Designing a nanobody against a DUF4365 domain-containing protein

A surface that mixes nonpolar, polar and charged groups poses a chemical problem: a binder must exclude water from the greasy parts while leaving every polar group either solvated or paired. The site on this DUF4365 domain-containing protein presented such a mixture, spread over loops, helices and strands.

Target sequence: MSRLGLGVDGAKSRYSQAYLSAVCSQSGHTLQEGRQDEDCWAVDTTVDLTAAPVLVQLKCTSSPKGKRKGDYRIPLKAHWVDSWSTKMVPVYVMLVVVPTLQDEWIEQAGEQTVHRTHAYWERFDPKRHKKAIVLPRSQRFQASTLKTWEMQLNDVFAGGAV

Starting nanobody: DVQLVESGGGLVQAGGSLRLSCAASGFTFSKYNMYWGRQAPGKGREWVSGIEGKGGYTAYASSVKGRFTISRDNAKNTLYLQMNNLKPEDTALYYCVKAPDEGLNFYNAAGAGLYWGQGTQVTVSS

A model of the two together, with the target as the first chain:
């Protein structure tokens, strides 16, 4: 559908990439947008790290403020698992959570802009993640997360498995 | 037995080019993802580039993207790295690297170990 505006699913998909890009910019990392997919996903967003590029599979969802508990469990389709397992670079899964009302995603007051957004992540491991992946609440995505991803890449090269 | 033999290294001035080759034997070459790695003096090993067994998908470290090109010739069991616009920071021992299992990428196979060649030295003078 060619239009001037986006539907809600399209808006969520593009917003999740914009949010990731803003945080990557704060950490000094460039990003190439992935493609929109079904059910508010944006797939194969590329984040450039020092050691290698990584792929981020983004899902955007909405929920009422202050009502989410526990870790996030995301069901995986078999064709995603098959595709992600063969990528030449690490694959991360990220859930971006926004308020139910689209007008509340961004609040601007004075010289400040607040993204009413939380994001959580986990590295995809085809040995562990076959039908679902759990994103721990303790793994909140923020600028320091990119340093964690850098270290994970370096550990693969420097680890005893080599 | 798996054997990976790199060649094509040498001394080159900054801005120059080199083409590395890796002769592979002891396995069905076309079924495995292959990689180039490098190790600069006093530093840890660094992933440089990877290519799928069929030769379709390729990926590069950000430090070499746009300058290096990985390729393979499955009929000759040979992996290549074309290195253009070389910089002094590219000085390193370059390794041919094989994934341990068919279809697994470098990062998903880390627990199973990787096969590394002996390496070929690349020295870029300023």
């Amino acid at each position: 559908m060619s239009r001037l505006g986006l539907g809600v699913d399209g808006a969520k998909s593009r917003y999740s990439q914009a949010y990731l890009s803003a945080v990557c910019s704060q950490s000094g990392h460039t990003l190439q947008e992935g493609r929109q997919d079904e059910d508010c996903w944006a797939v194969d967003t590329t984040v450039d790290l020092t050691a290698a590029p990584v792929l981020v599979q983004l899902k955007c969802t909405s929920s009422p403020k202050g009502k989410r508990k526990g870790d996030y469990r995301i069901p995986l389709k078999a064709h995603w698992v098959d595709s992600w397992s063969t990528k030449m670079v690490p694959v991360y899964v990220m859930l971006v959570v926004v308020p139910t009302l689209q007008d509340e995603w961004i609040e601007q007051a004075g010289e400040q802009t607040v993204h009413r957004t939380h994001a959580y992540w986990e590295r995809f491991d085809p040995k562990r993640h076959k039908k679902a992946i759990v994103l721990p609440r303790s793994q909140r995505f923020q600028a320091s997360t990119l340093k964690t991803w850098e270290m994970q890449l370096n550990d693969v090269f420097a680890g005893g498995a080599v | 037995d798996v054997q990976l033999v790199e060649s094509g290294g040498g001394l080159v001035q900054a801005g120059g080019s080199l083409r590395l080759s890796c002769a592979a034997s002891g396995f069905t070459f076309s079924k495995y993802n292959m990689y180039w790695g490098r190790q600069a003096p006093g530093k840890g090993r660094e992933w440089v580039s990877g290519i799928e067994g069929k030769g379709g998908y390729t990926a590069y470290a950000s430090s070499v993207k746009g300058r290096f090109t990985i390729s393979r010739d499955n009929a000759k069991n040979t992996l290549y790295l074309q290195m253009n616009n070389l910089k002094p920071e590219d000085t390193a021992l370059y390794y041919c690297v094989k994934a341990p299992d068919e279809g697994l990428n470098f990062y998903n196979a880390a627990g199973a170990g990787l096969y590394w060649g002996q390496g070929t030295q690349v020295t870029v003078s300023s």

All structures and effects on binding described here were predicted by computation, and none was measured. Residues are numbered sequentially along each chain, without an antibody numbering scheme. Each mutant was made from the best nanobody so far, called the template. The first template was the starting sequence, which could not be placed reliably on the target.

1. Gly103Asp + Tyr107Gln, in the third binding loop (CDR3), gave a predicted loss. The pair added a negative charge and exchanged an aromatic ring for an amide. Neither template nor mutant had a dependable pose, so contacts could not explain the result.

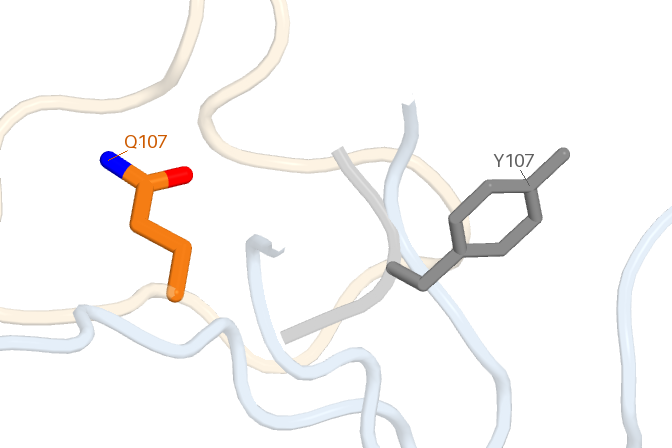
Tyr107Gln with the old binder laid onto the new pose, the old side chain gray and the new orange; target residues, blue in close-ups, are too distant to appear. Only one of the repeated predictions is pictured each time, with dashes for its possible hydrogen bonds; the text counts only contacts that most of the models share.

2. Asn33Asp + Ile51Tyr also produced a predicted loss. CDR1 acquired a charge and CDR2 a bulky ring, but the nanobody's position remained uncertain, and the two effects could not be separated.

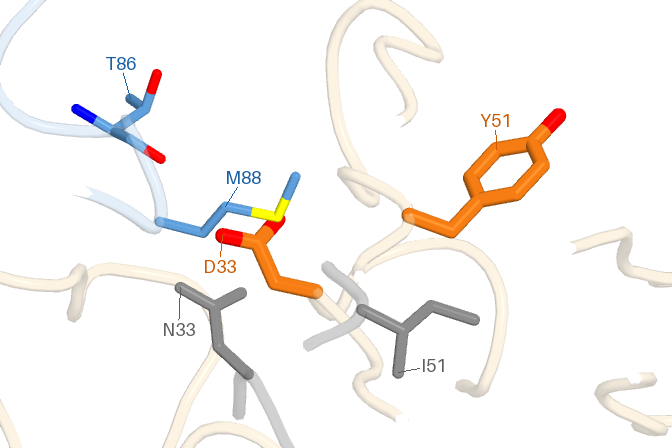
Asn33Asp + Ile51Tyr, with target Thr86 and Met88.

3. Tyr57Glu brought a predicted gain and became the template. The nanobody now adopted a credible pose, with this CDR2 glutamate at the edge of target Thr86, Lys87 and Met88. Attraction between its carboxylate and the lysine may have helped, although such light contact did not establish a cause.

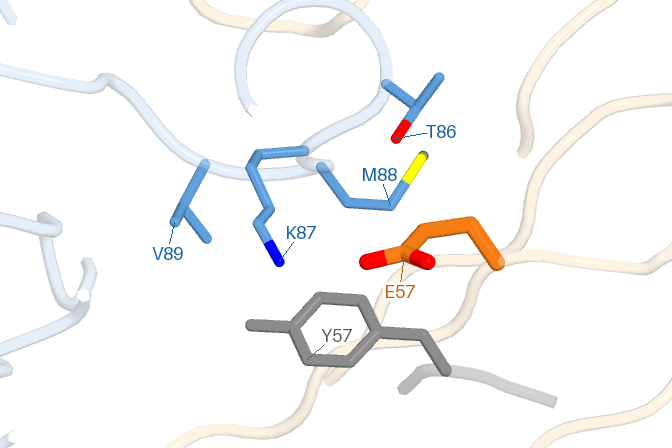
Tyr57Glu, with target Thr86, Lys87, Met88 and Val89.

4. Gly50Asp + Phe106Trp caused a large predicted loss. In the template, CDR2 Gly50 grazed target Met88, while CDR3 Phe106 lay against target Pro90, Leu153, Val156 and Phe157. The mutant could no longer be placed reliably. Forcing a carboxylate against a methionine could be costly, but neither mutation was tested alone.

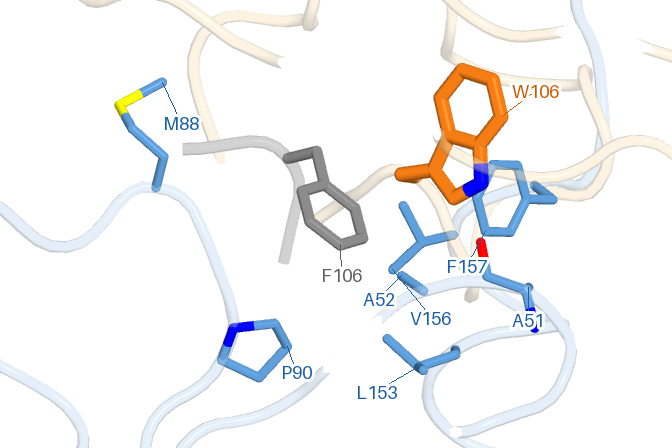
Phe106Trp laid onto the template's pose, with target residues including Pro90, Leu153, Val156 and Phe157.

5. With Asp101Gln + Tyr107Met came a predicted gain, and both CDR3 mutations were carried forward. Asp101 had lacked a steady partner, and Gln101 only brushed target Lys127. Tyr107 had rested on target Val89 and Pro90, with a backbone hydrogen bond to Arg123. Met107 instead lay against target Pro90, Arg123, Gln152, Leu153 and Val156, as a flexible nonpolar chain can on an uneven surface. Binder Tyr35 and Asn105 gained hydrogen bonds to the backbone of target Met88 and Val89, respectively, while binder Phe106 left target Val156. The broader packing and new bonds plausibly contributed, with the credit belonging to the pair.

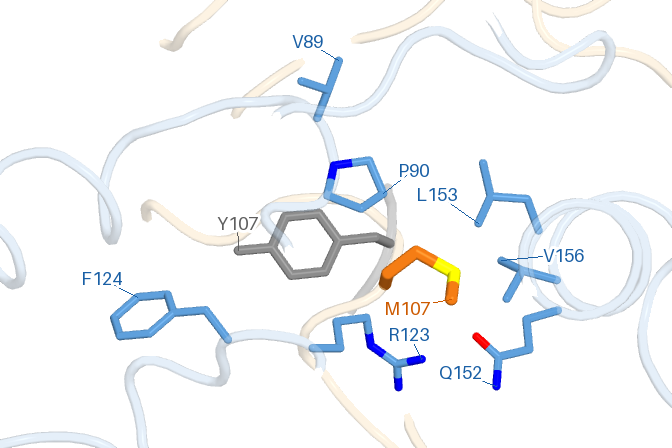
Tyr107Met, with target residues including Pro90, Arg123, Gln152, Leu153 and Val156.

6. Pro100Ala + Ala112Arg led to a large predicted loss. Neither CDR3 position held a steady target contact before or after, and binder Phe106 even regained target Val156, so the contacts did not explain it. Removing a rigid proline or adding a charge may have altered the loop's preferred shape.

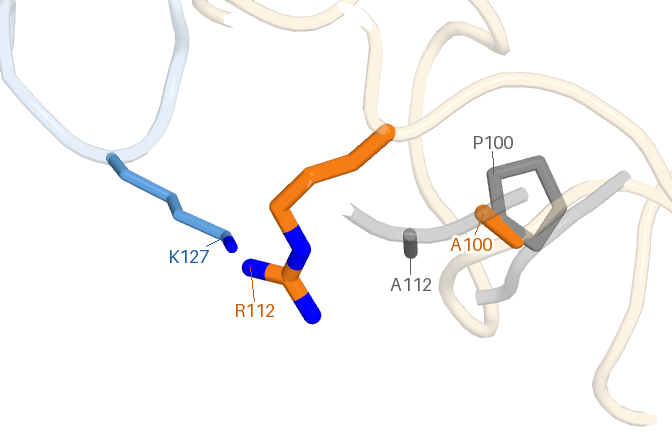
Pro100Ala + Ala112Arg, with target Lys127.

7. For Gly103Asn, the prediction was a loss. The glycine had lightly touched target Ser85 and Thr86, whereas the asparagine grazed only Ser85. Binder Tyr35 also lost its hydrogen bond to target Met88, and binder Phe106 came off target Leu153. In this version of CDR3, the mutation apparently disturbed contacts beyond its own position.

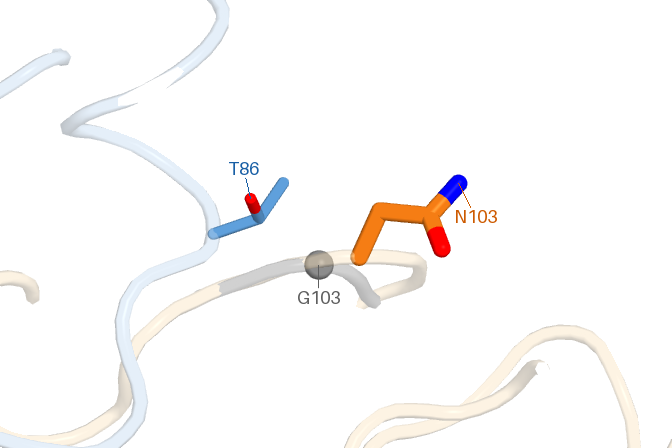
Gly103Asn, with target Thr86.

8. Glu57Met left predicted binding about the same, and glutamate stayed. In the template, Glu57 formed a salt bridge with target Lys87; methionine replaced it with packing against target Leu55 and Met88. Nonpolar contact seemed to compensate for the ion pair, suggesting two workable chemistries at one position.

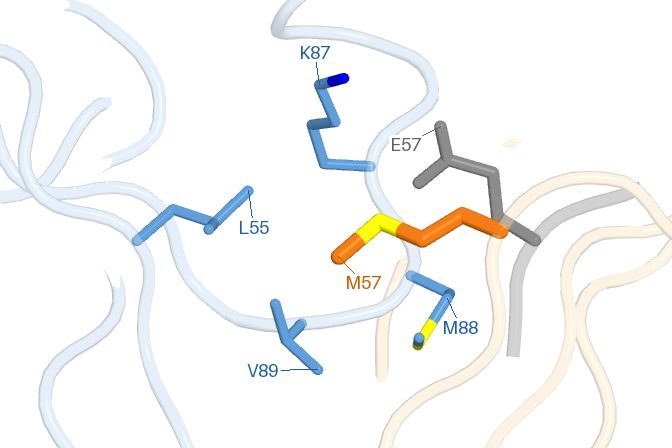
Glu57Met, with target Leu55, Lys87, Met88 and Val89.

9. Tyr35Gly + Met107Val resulted in a large predicted loss, with no trustworthy pose. CDR1 Tyr35 had both pressed against target Met88 and hydrogen-bonded to its backbone, and Met107 had stretched across the target patch around Pro90 and Leu153. Glycine removed the first side chain and valine shortened the second, probably weakening two parts of the interface at once.

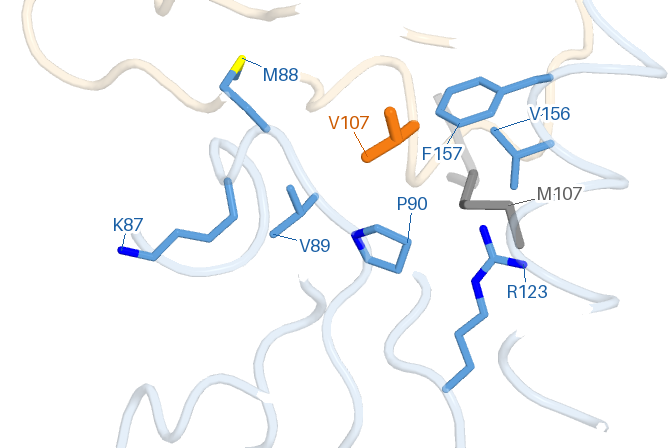
Met107Val, with target residues including Pro90, Arg123, Val156 and Phe157.

10. Ala99Pro made no appreciable difference to predicted binding and was not kept. Neither residue engaged the target steadily, and the start of CDR3 apparently tolerated proline's restricted backbone.

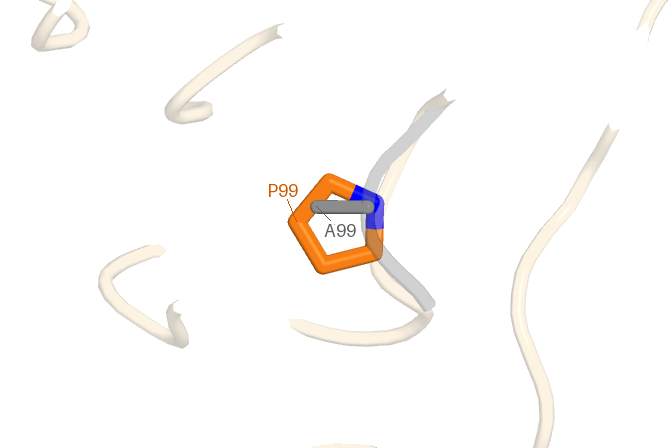
Ala99Pro, with no target residue near enough to draw.

11. Tyr35Trp + Ile51Leu was predicted to be roughly neutral, so the template stood. Position 51 grazed target Met88 with either side chain, but Trp35 only skimmed target Met88 and Phe157, without tyrosine's hydrogen bond. The pose shifted: binder Glu57 lost its salt bridge, and binder Asn105 lost its packing on target Met88 and its bond to Val89. New hydrogen bonds from binder Ser62 to target Gln32 and Asp48 may have offset these costs.

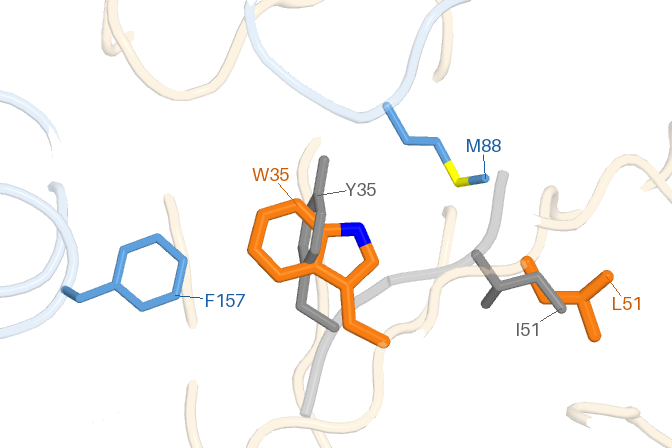
Tyr35Trp + Ile51Leu, with target Met88 and Phe157.

12. Gly103Asn + Leu104Gly yielded a predicted gain and became the template. Asn103 settled against target Thr86, which glycine had only brushed. Leu104 had grazed target Pro126 and Lys127, whereas Gly104 lay lightly against Ser85 and Lys87. Binder Lys65 also gained a salt bridge with target Asp48. Since Gly103Asn alone had given a loss, the neighboring mutation made the difference, perhaps because glycine gave the loop the freedom to seat the asparagine.

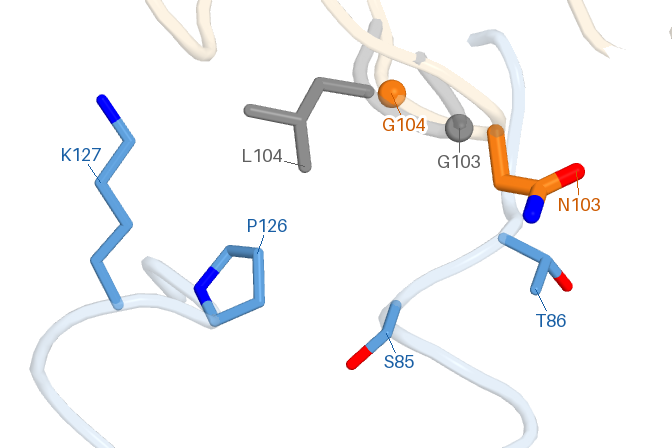
Gly103Asn + Leu104Gly, with target Ser85, Thr86, Pro126 and Lys127.

13. Asn33Gln + Ile51Pro incurred a large predicted loss. Asn33 had packed against target Met88, with Ile51 just reaching the same residue, and the mutant had no reliable placement. The longer amide might have crowded the methionine, or proline, which lacks a backbone NH, might have distorted the start of CDR2.

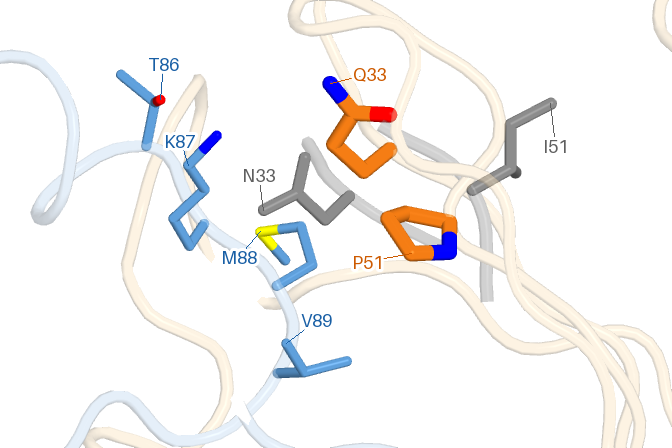
Asn33Gln + Ile51Pro, with target Thr86, Lys87, Met88 and Val89.

14. Asn103Gly + Met107Phe came out as a predicted loss. Position 103 gave up its packing on target Thr86 and merely grazed Ser85. Phe107 kept target Pro90, Leu153 and Val156, added Ala52 and made a backbone hydrogen bond to Arg123, but no longer packed against Arg123 or Gln152. Binder Phe106 gained target Val156, while binder Ala59 left target Met88. Either mutation could have been responsible.

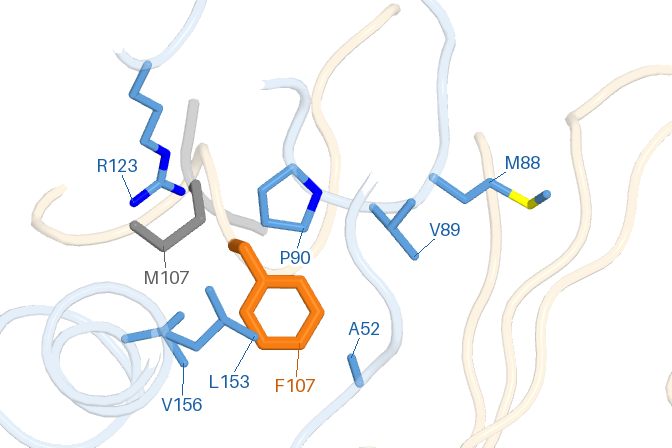
Met107Phe, with target residues including Ala52, Pro90, Arg123, Leu153 and Val156.

15. From Asn33Glu + Asn103Leu followed a large predicted loss. The two asparagines had rested on target Met88 and Thr86, respectively, and after their replacement the pose became uncertain. A longer, charged side chain beside the methionine was a plausible liability, although the leucine could also have contributed.

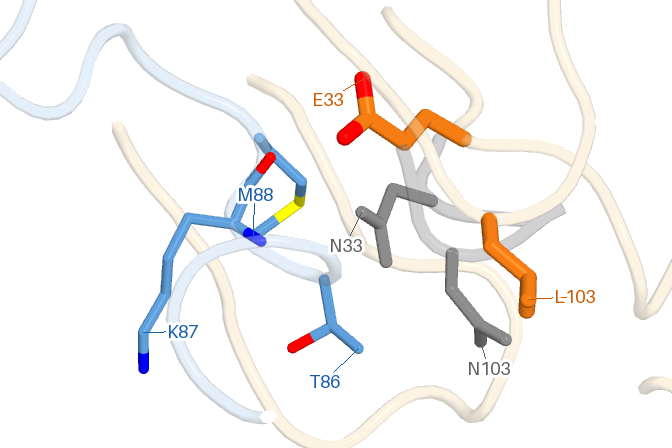
Asn33Glu + Asn103Leu, with target Thr86, Lys87 and Met88.

16. Ala99Pro, made on the newer template, again left predicted binding essentially unchanged and was not adopted. Position 99 still had no steady partner. Elsewhere, binder Glu46 packed against target Ala51, binder Trp47 formed a backbone-to-backbone hydrogen bond with that alanine, and binder Phe106 reached target Val89. In an apparently even trade, binder Ala59 left target Met88, binder Lys65 lost its salt bridge, and binder Asn105 lost its bond to target Lys87.

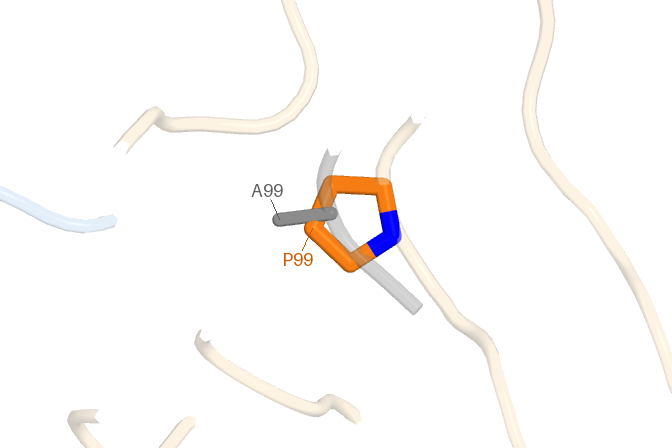
Ala99Pro, with no target residue within drawing distance.

17. Met107Phe alone gave a predicted loss. The ring retained target Pro90, Leu153 and Val156 but gave up Arg123 and Gln152. With the mutation now isolated, a reasonable inference was that a rigid aromatic ring fitted this patch less well than flexible methionine.

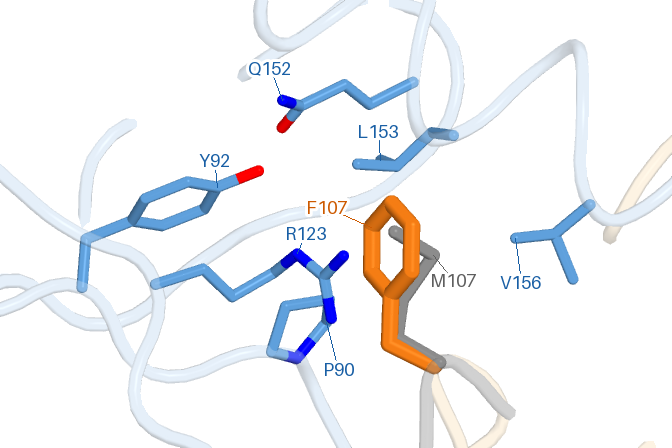
Met107Phe, with target Pro90, Tyr92, Arg123, Gln152, Leu153 and Val156.

18. Phe106Trp + Met107Ser was predicted to bind about as well as the template and was not kept. Trp106 preserved phenylalanine's contacts with target Pro90, Leu153 and Phe157, while Ser107 retained only Pro90. The contacts did not explain why shedding so much packing cost so little, though the larger ring may have compensated.

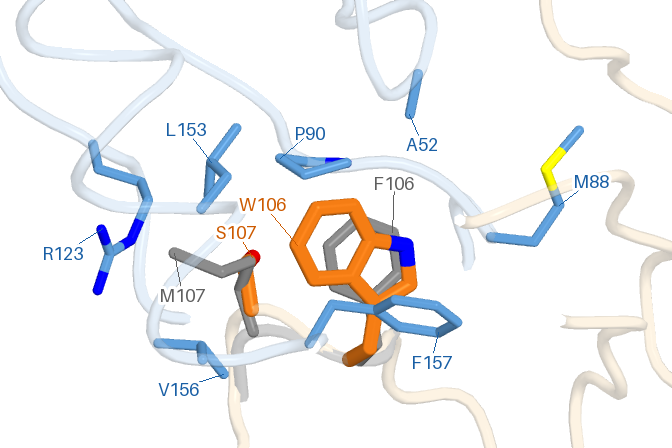
Phe106Trp + Met107Ser, with target residues including Pro90, Arg123, Leu153, Val156 and Phe157.

The best design overall was mutant 12, carrying Tyr57Glu + Asp101Gln + Gly103Asn + Leu104Gly + Tyr107Met. It showed a large predicted gain over the start, and its interface was modelled with moderate confidence.

Final nanobody: DVQLVESGGGLVQAGGSLRLSCAASGFTFSKYNMYWGRQAPGKGREWVSGIEGKGGETAYASSVKGRFTISRDNAKNTLYLQMNNLKPEDTALYYCVKAPQENGNFMNAAGAGLYWGQGTQVTVSS

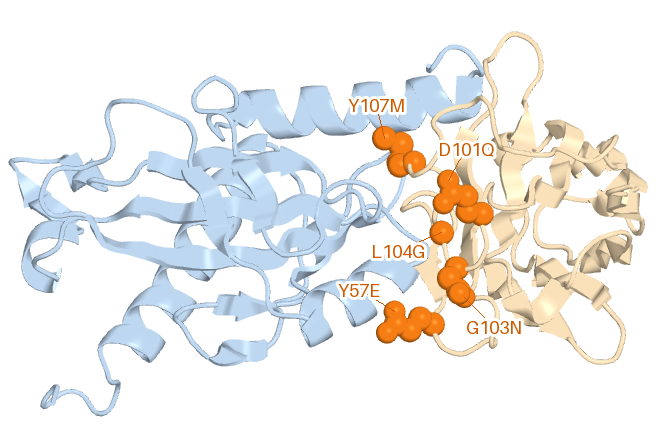
The final complex, with the target pale blue, the binder pale orange and side chains that differ from the start as orange spheres.

The predictions favored a binder that surrounded target Met88 and hydrogen-bonded to the nearby backbone. Binder Asn33, Tyr35, Glu52, Ala59 and Asn105 all lay against that methionine. Tyr35 also bonded to its backbone, and Asn105 to that of target Lys87 and Val89, so side chains able both to pack and to donate hydrogen bonds suited these positions. Binder Asn103 rested on target Thr86, but was favored only alongside Gly104.

The target's nonpolar patch of Pro90, Leu153, Val156 and Phe157 was best served by an aromatic ring at binder position 106 and a flexible methionine at 107, although serine there was tolerated alongside Trp106. Framework Trp47 and Trp116 added packing on target Phe157. Salt bridges joined binder Glu57 to target Lys87 and binder Lys65 to target Asp48, with methionine an equal alternative at 57.

The predictions disfavored phenylalanine at binder position 107. They also argued against acidic or longer residues at 33, aspartate at 50, proline at 51, stripping the side chain from 35, and changing Pro100 and Ala112 even though neither held the target. Each of those further warnings came from a double mutant, so it applied most firmly to the pair tested.